Designing a nanobody against a bacterial DNA glycosylase

The target was a putative bacterial 3-methyladenine DNA glycosylase. Its binding site combined a turn between two strands, a helical surface and neighbouring loops, mixing hydrophobic side chains with polar and charged ones.

Target sequence: MILDKNFFQKDVVTLAKSLLGKVLCRKIDNFILKARIIETEAYSKSEPASHSSLGYSLNRAAMFMEAGTIYMYHSRAGASFNISALGYGDAVLVKSGICFLDNDYNTLAFIQQINKKNGKLRDIHYLASGQTLLCKSLMIERMLWDKKSFNGELYIENIGYIPENILISSRLGIPKGRDNALLPYRYIDKEFLKYATKGRCKFY

Starting nanobody sequence: EVQLVESGGGVVQPGGSLRLSCVASRILVRDNVMAWYRQTPGNQRDWLATILISGVLTYADSVKGRFTVSRDNAKNTVYLQMNSLRPEDTALYYCRDYNDNYWGQGTLVTVSS

All structures and binding outcomes here were predicted by a model, and none was measured. Numbering runs sequentially along each chain, without an antibody scheme, and residues belong to the binder unless marked as the target's.

At the start, V33 in CDR1, L52 in CDR2 and Y98 in CDR3 gathered around target F110. I53 and N99 hydrogen-bonded to target Q113, while framework residues Y37 and W47 met the turn at target D29. Each variant was made from the best design so far, called the parent, and its substitutions were kept only if it improved on that parent.

With R30E in CDR1 and T58N in CDR2, the binder was predicted to hold the target about as firmly as before. Position 30 made no lasting contact with either charge, and asparagine at 58, like threonine, only grazed target N30 and F31. A new backbone hydrogen bond from S54 to target Q113 brought no clear benefit, and the starting design remained the parent.

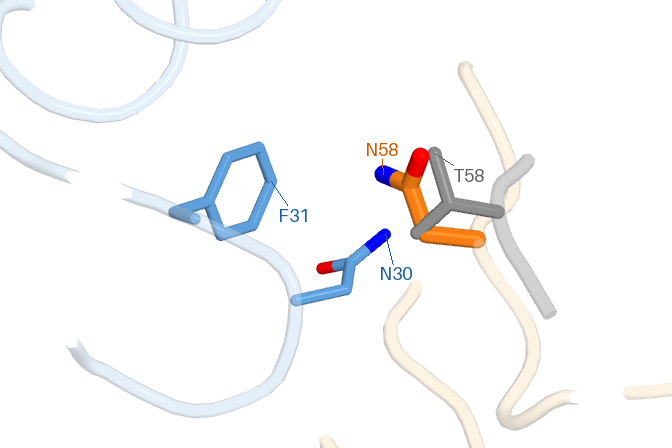
T58N beside target N30 and F31, with the old side chain gray, the new one orange and target residues blue. Here and below, any dashes link polar atoms that lie close in one sampled model; the discussion ignores those that don't recur across predictions.

Per the model, Y98Q and N99G in CDR3 probably lowered affinity sharply. Y98 had hydrogen-bonded to target D29 and rested against target F110 and M139, while N99 had bonded to the backbone of target Q113. The variant could not be placed reliably. Losing the aromatic ring and loosening the loop with glycine may both have contributed.

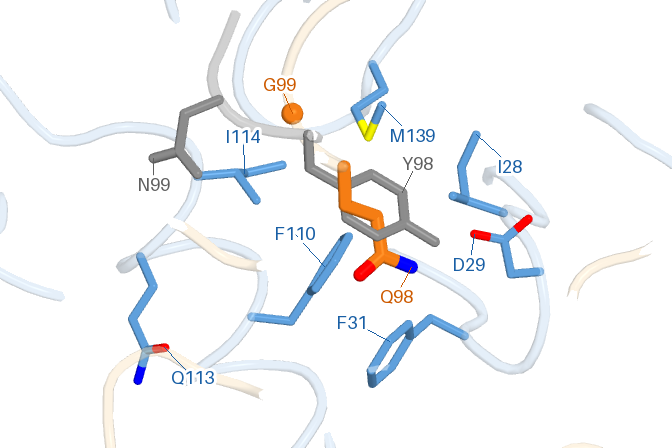
Y98Q and N99G laid onto the parent's pose, near target D29, F110, Q113 and M139.

Relative to the parent, R30E with S54D in CDR2 made the predicted interaction stronger, and both were kept. E30 still found no steady partner, but where serine had only brushed target Q113, aspartate formed a hydrogen bond. A carboxylate is a good acceptor for a glutamine amide, which suggested S54D as the likelier contributor.

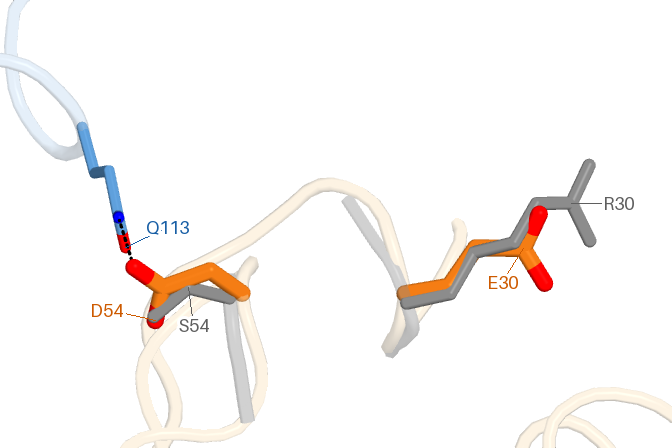
S54D and R30E, shown with target Q113.

With T58N alone, the modelled binder now held the target more firmly and became the parent. N58 settled against target N30 and F31. T50 gained a hydrogen bond to target D29, Y98 packed against that same residue, and D54 added a backbone bond to target Q113, although V33 lost contact with target F110. This design differed from the first variant only by S54D, so the value of N58 appeared to depend on its background.

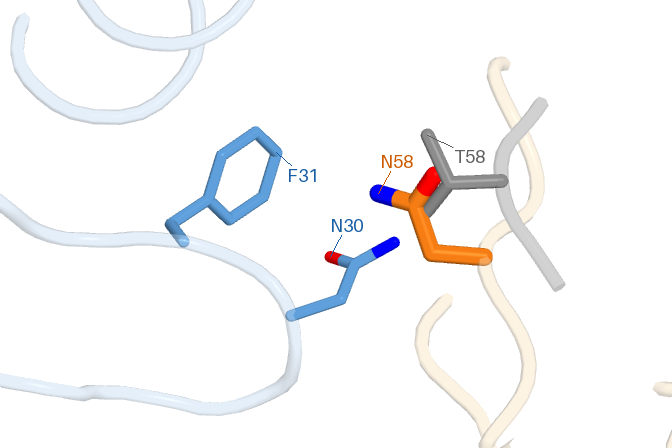
T58N beside target N30 and F31.

According to the model, L52N and Y98E probably reduced affinity greatly, and no dependable pose emerged. L52 and Y98 had both covered target F110, with the tyrosine also reaching target D29, I114 and M139. Polar replacements would suit the hydrophobic part of this patch poorly, and glutamate might also repel target D29.

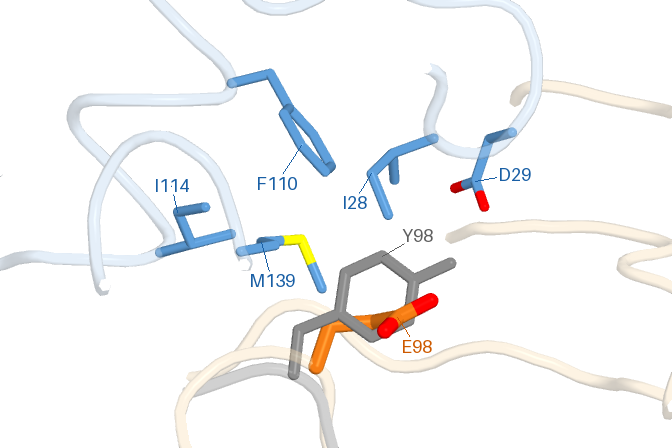
Y98E laid onto the parent's pose, near target D29, F110, I114 and M139.

Compared with the parent, D31F in CDR1 made the computed interaction weaker. Its backbone hydrogen bond to target K116 survived, but the ring gained no packing. The cost seemed indirect: backbone bonds from D54 to target Q113 and from N99 to target K136 disappeared, as did the packing of Y98 against target D29.

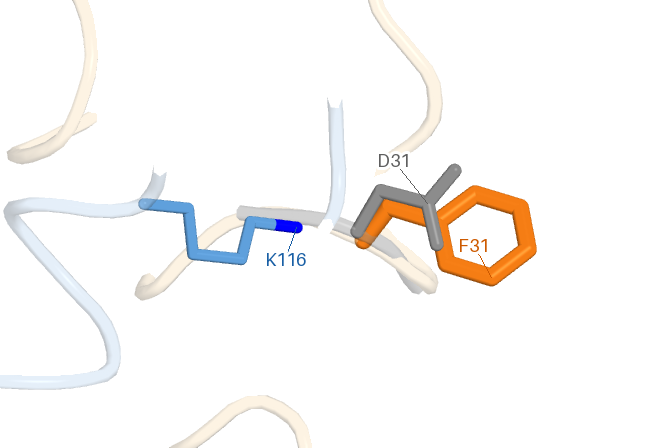
D31F beside target K116.

With V33I in CDR1, the binder was expected to hold the target far less firmly. Isoleucine retained contact with target Q113 and I114 and added target F110, yet T50 lost its bond to target D29, and N99 its bond to target K136. One extra carbon may have been enough to shift a closely fitted interface.

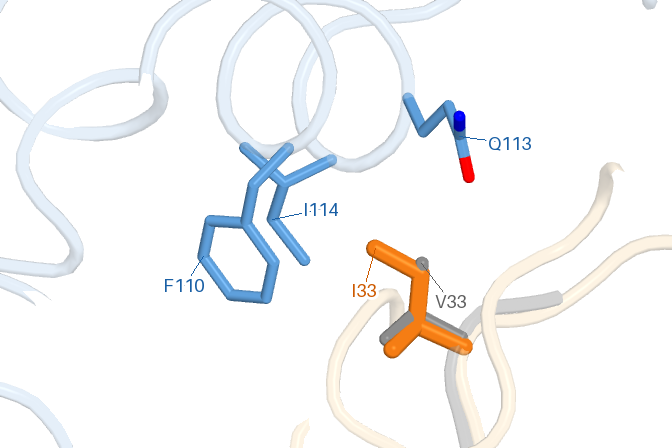
V33I among target F110, Q113 and I114.

The model indicated that L52Q in CDR2 and R96K in CDR3 probably cut affinity severely. Leucine had lain against target F110 and Q113, and arginine had formed a salt bridge with target E141. Glutamine is more polar than leucine, and lysine keeps the charge without arginine's broad hydrogen-bonding group. The variant's placement was uncertain, and either change could have been responsible.

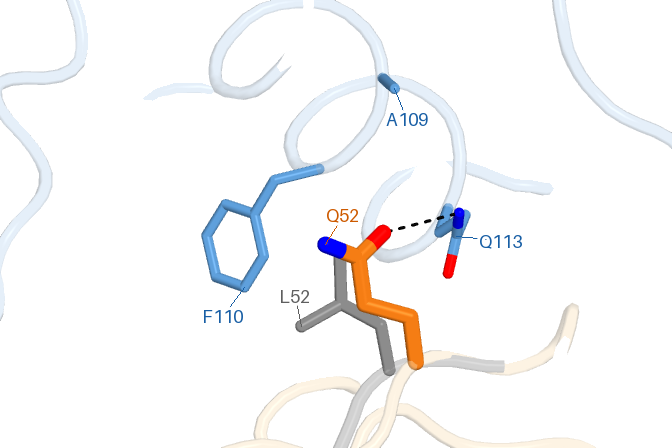
L52Q beside target A109, F110 and Q113.

Against the parent, V33S and D54H made the predicted interaction much weaker, with no trustworthy arrangement of the two proteins. Serine would offer target Q113 and I114 less nonpolar surface than valine had, while histidine replaced the carboxylate that had bonded to target Q113.

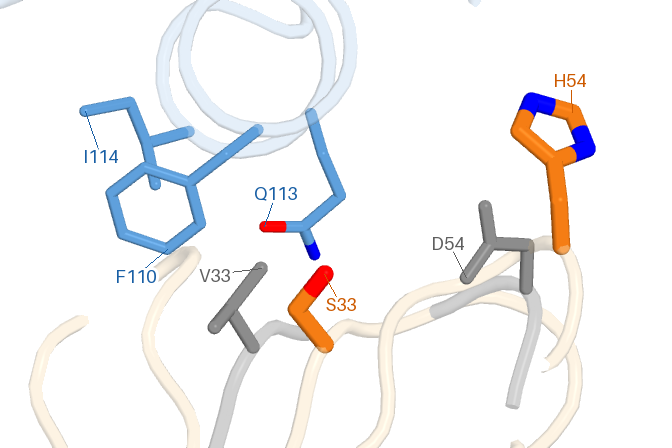
V33S and D54H with target F110, Q113 and I114.

With I53W in CDR2 and Y98M in CDR3, the binder held the target far less firmly in the model, and its position was unresolved. Tryptophan may have been too bulky where isoleucine had fitted against target Q113 and K116. Methionine, though hydrophobic, lacks both tyrosine's ring and the hydroxyl suited to target D29.

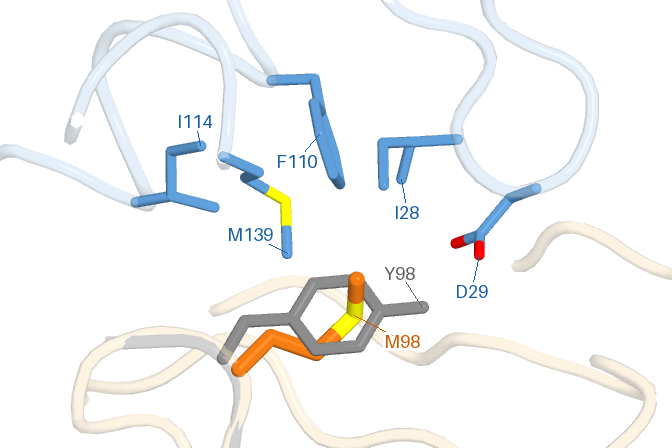
Y98M laid onto the parent's pose, near target D29, F110, I114 and M139.

Per the model, D54S and R96H probably lowered affinity a great deal, leaving no reliable pose. Returning to serine removed the carboxylate beside target Q113. Histidine, shorter than arginine and mostly neutral, was unlikely to preserve the salt bridge with target E141.

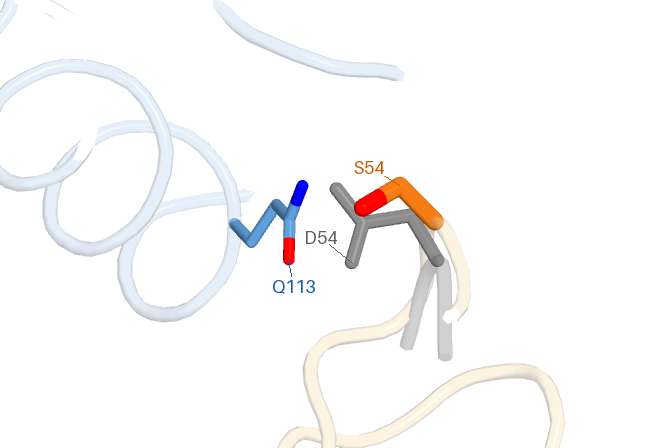
D54S beside target Q113.

Relative to the parent, D54N and N58S in CDR2 weakened the computed interaction. N54 lost both hydrogen bonds to target Q113, and S58 only skimmed target F31, where asparagine had rested on both target N30 and F31. The T50 bond and Y98 packing at target D29 also went, suggesting that the loosening had spread.

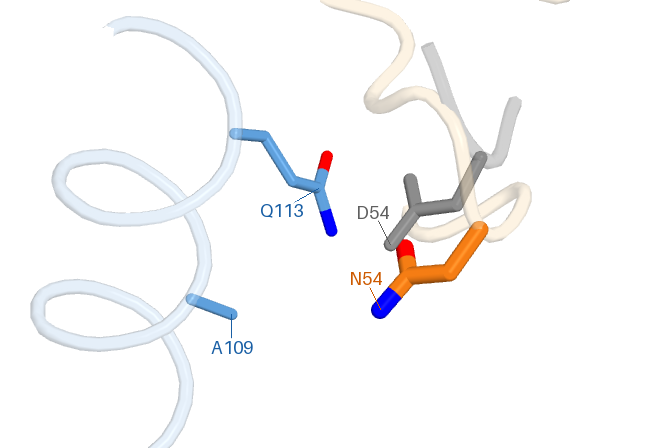
D54N beside target A109 and Q113.

With N58K in CDR2 and N101Q in CDR3, the binder was predicted to hold the target much less firmly and could not be positioned with confidence. A long, charged lysine may have fitted poorly against target N30 and F31. N101 had made only a glancing contact with target E141, so it had less to lose.

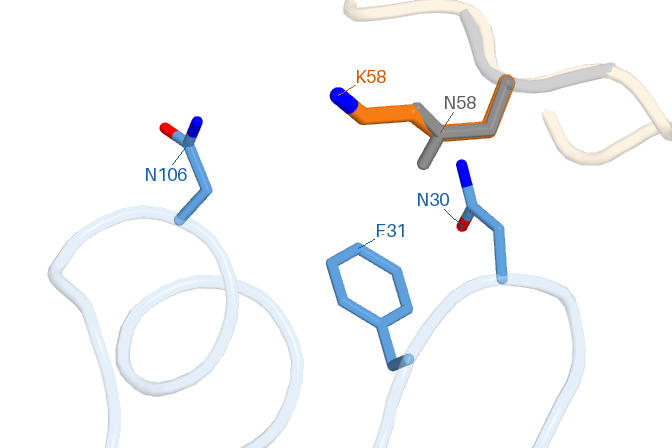
N58K laid onto the parent's pose, near target N30, F31 and N106.

In the model, V33S and R96T probably reduced affinity steeply, and no convincing complex formed. Serine again replaced the valine lying against target Q113 and I114, while threonine could offer target E141 no positive charge. The pairing left their separate costs unknown.

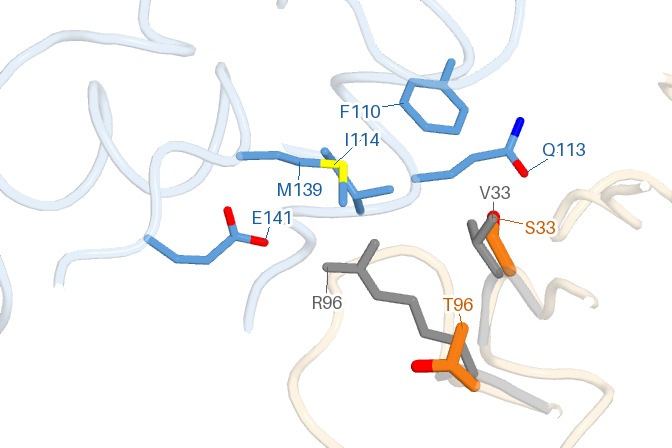
V33S and R96T laid onto the parent's pose, near target Q113, I114 and E141.

Compared with the parent, N58D and R96H made the predicted interaction far weaker, with the pose again uncertain. Aspartate resembles asparagine in shape, but it would bring negative charge to target N30 and F31, next to the acidic target D29. Histidine presumably gave up the salt bridge with target E141 as well.

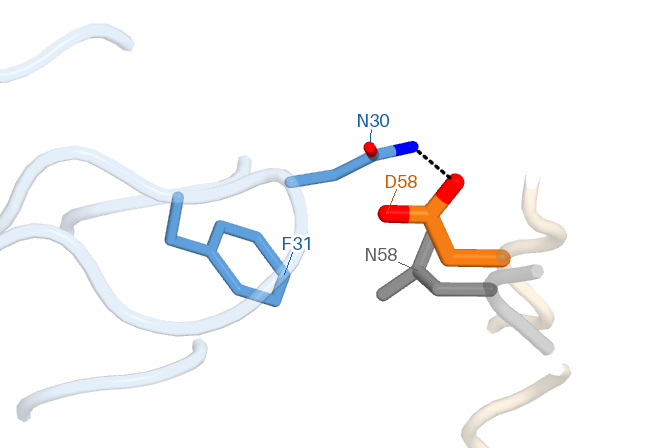
N58D beside target N30 and F31.

With D54N alone, the modelled binder held the target less firmly. Asparagine kept the backbone bond to target Q113 and packed against it, but the side-chain hydrogen bond was lost. Since the two residues are nearly the same size, this pointed to the carboxylate itself as the useful feature.

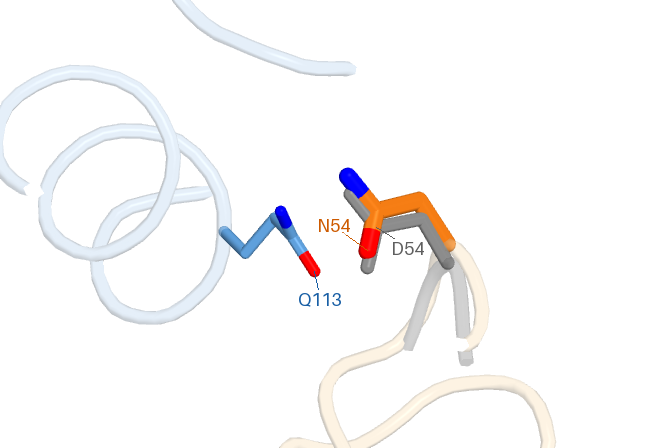
D54N beside target Q113.

According to the model, D100E and N101Q in CDR3 probably boosted affinity, and both passed into the new parent. Each lengthened a side chain by one carbon. E100 just reached target K136, where aspartate had lacked a steady contact, and Q101 now lay against target E141. D54 gained packing with target Q113, Y98 reached target I28, and N99 bonded to the backbone of target I114, although Y37 lost its bond to target D29. Neither substitution could be credited alone, but the result cast suspicion on lysine in the earlier pairing of N58K with N101Q.

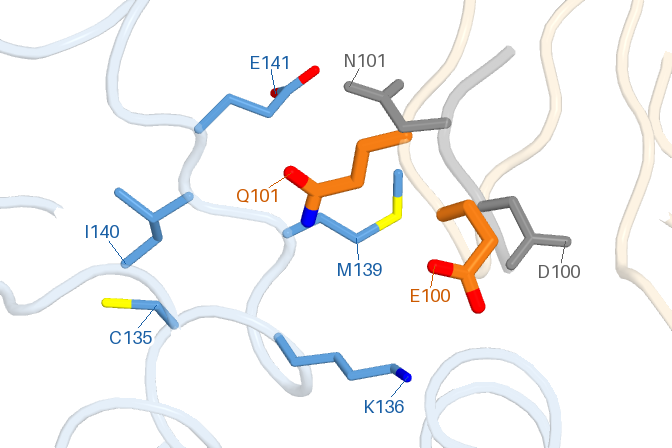
N101Q and D100E with target K136, M139 and E141.

Relative to this parent, T50Y in CDR2 made the predicted interaction much weaker. Tyrosine exchanged threonine's hydrogen bond to target D29 for contact with target F31. W47 also lost a bond to target D29, and D54 lost its backbone bond and packing with target Q113. The large ring plausibly displaced its neighbours.

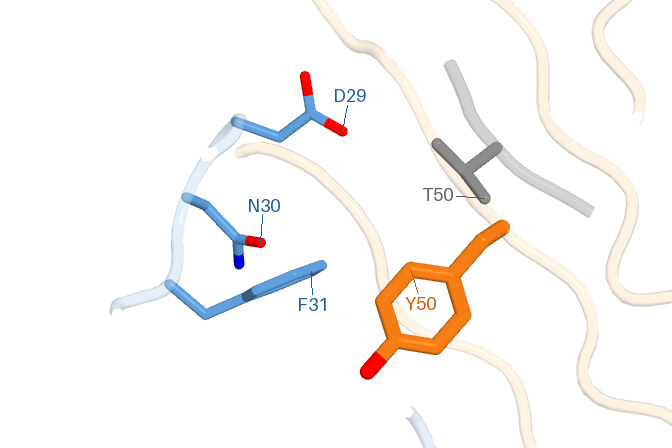
T50Y beside target D29, N30 and F31.

The best design overall carried R30E, S54D, T58N, D100E and N101Q. It was predicted to bind far better than the starting nanobody, and its interface was modelled with confidence.

Final sequence: EVQLVESGGGVVQPGGSLRLSCVASRILVEDNVMAWYRQTPGNQRDWLATILIDGVLNYADSVKGRFTVSRDNAKNTVYLQMNSLRPEDTALYYCRDYNEQYWGQGTLVTVSS

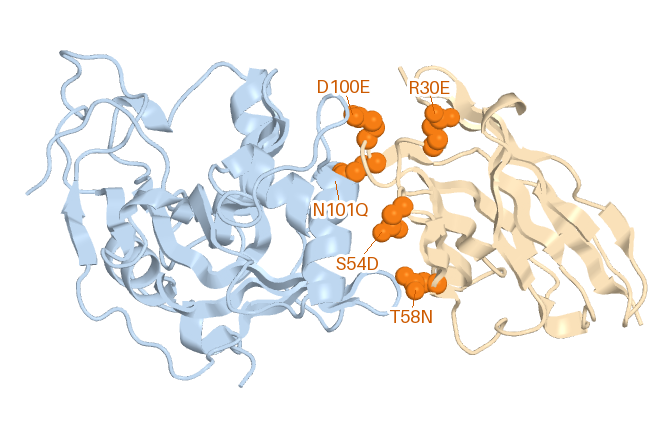
The final complex, with the target pale blue, the binder pale orange and the substituted side chains as orange spheres.

The predictions for this target favored a closely fitted hydrophobic centre, with valine at 33, leucine at 52 and tyrosine at 98 together covering target F110, I114 and M139. Around it they favored hydrogen bonds to two anchors: target D29, served by W47, a small T50 and Y98, and target Q113, served by the I53 backbone, N99 and an aspartate at 54. At the edges, they favored a neutral asparagine at 58 against target N30 and F31, and arginine at 96 with glutamine at 101 against target E141, even though R96 also lay near the like-charged target R26.

The predictions argued against extra bulk at 31, 33 or 50 and against removing the charge at 54. Polar residues at 33 or 52, charge at 58, and replacements of I53, R96 or Y98 also fared badly, though only paired substitutions tested them. Overall, the model favored leaving the centre intact and making small polar adjustments around its rim.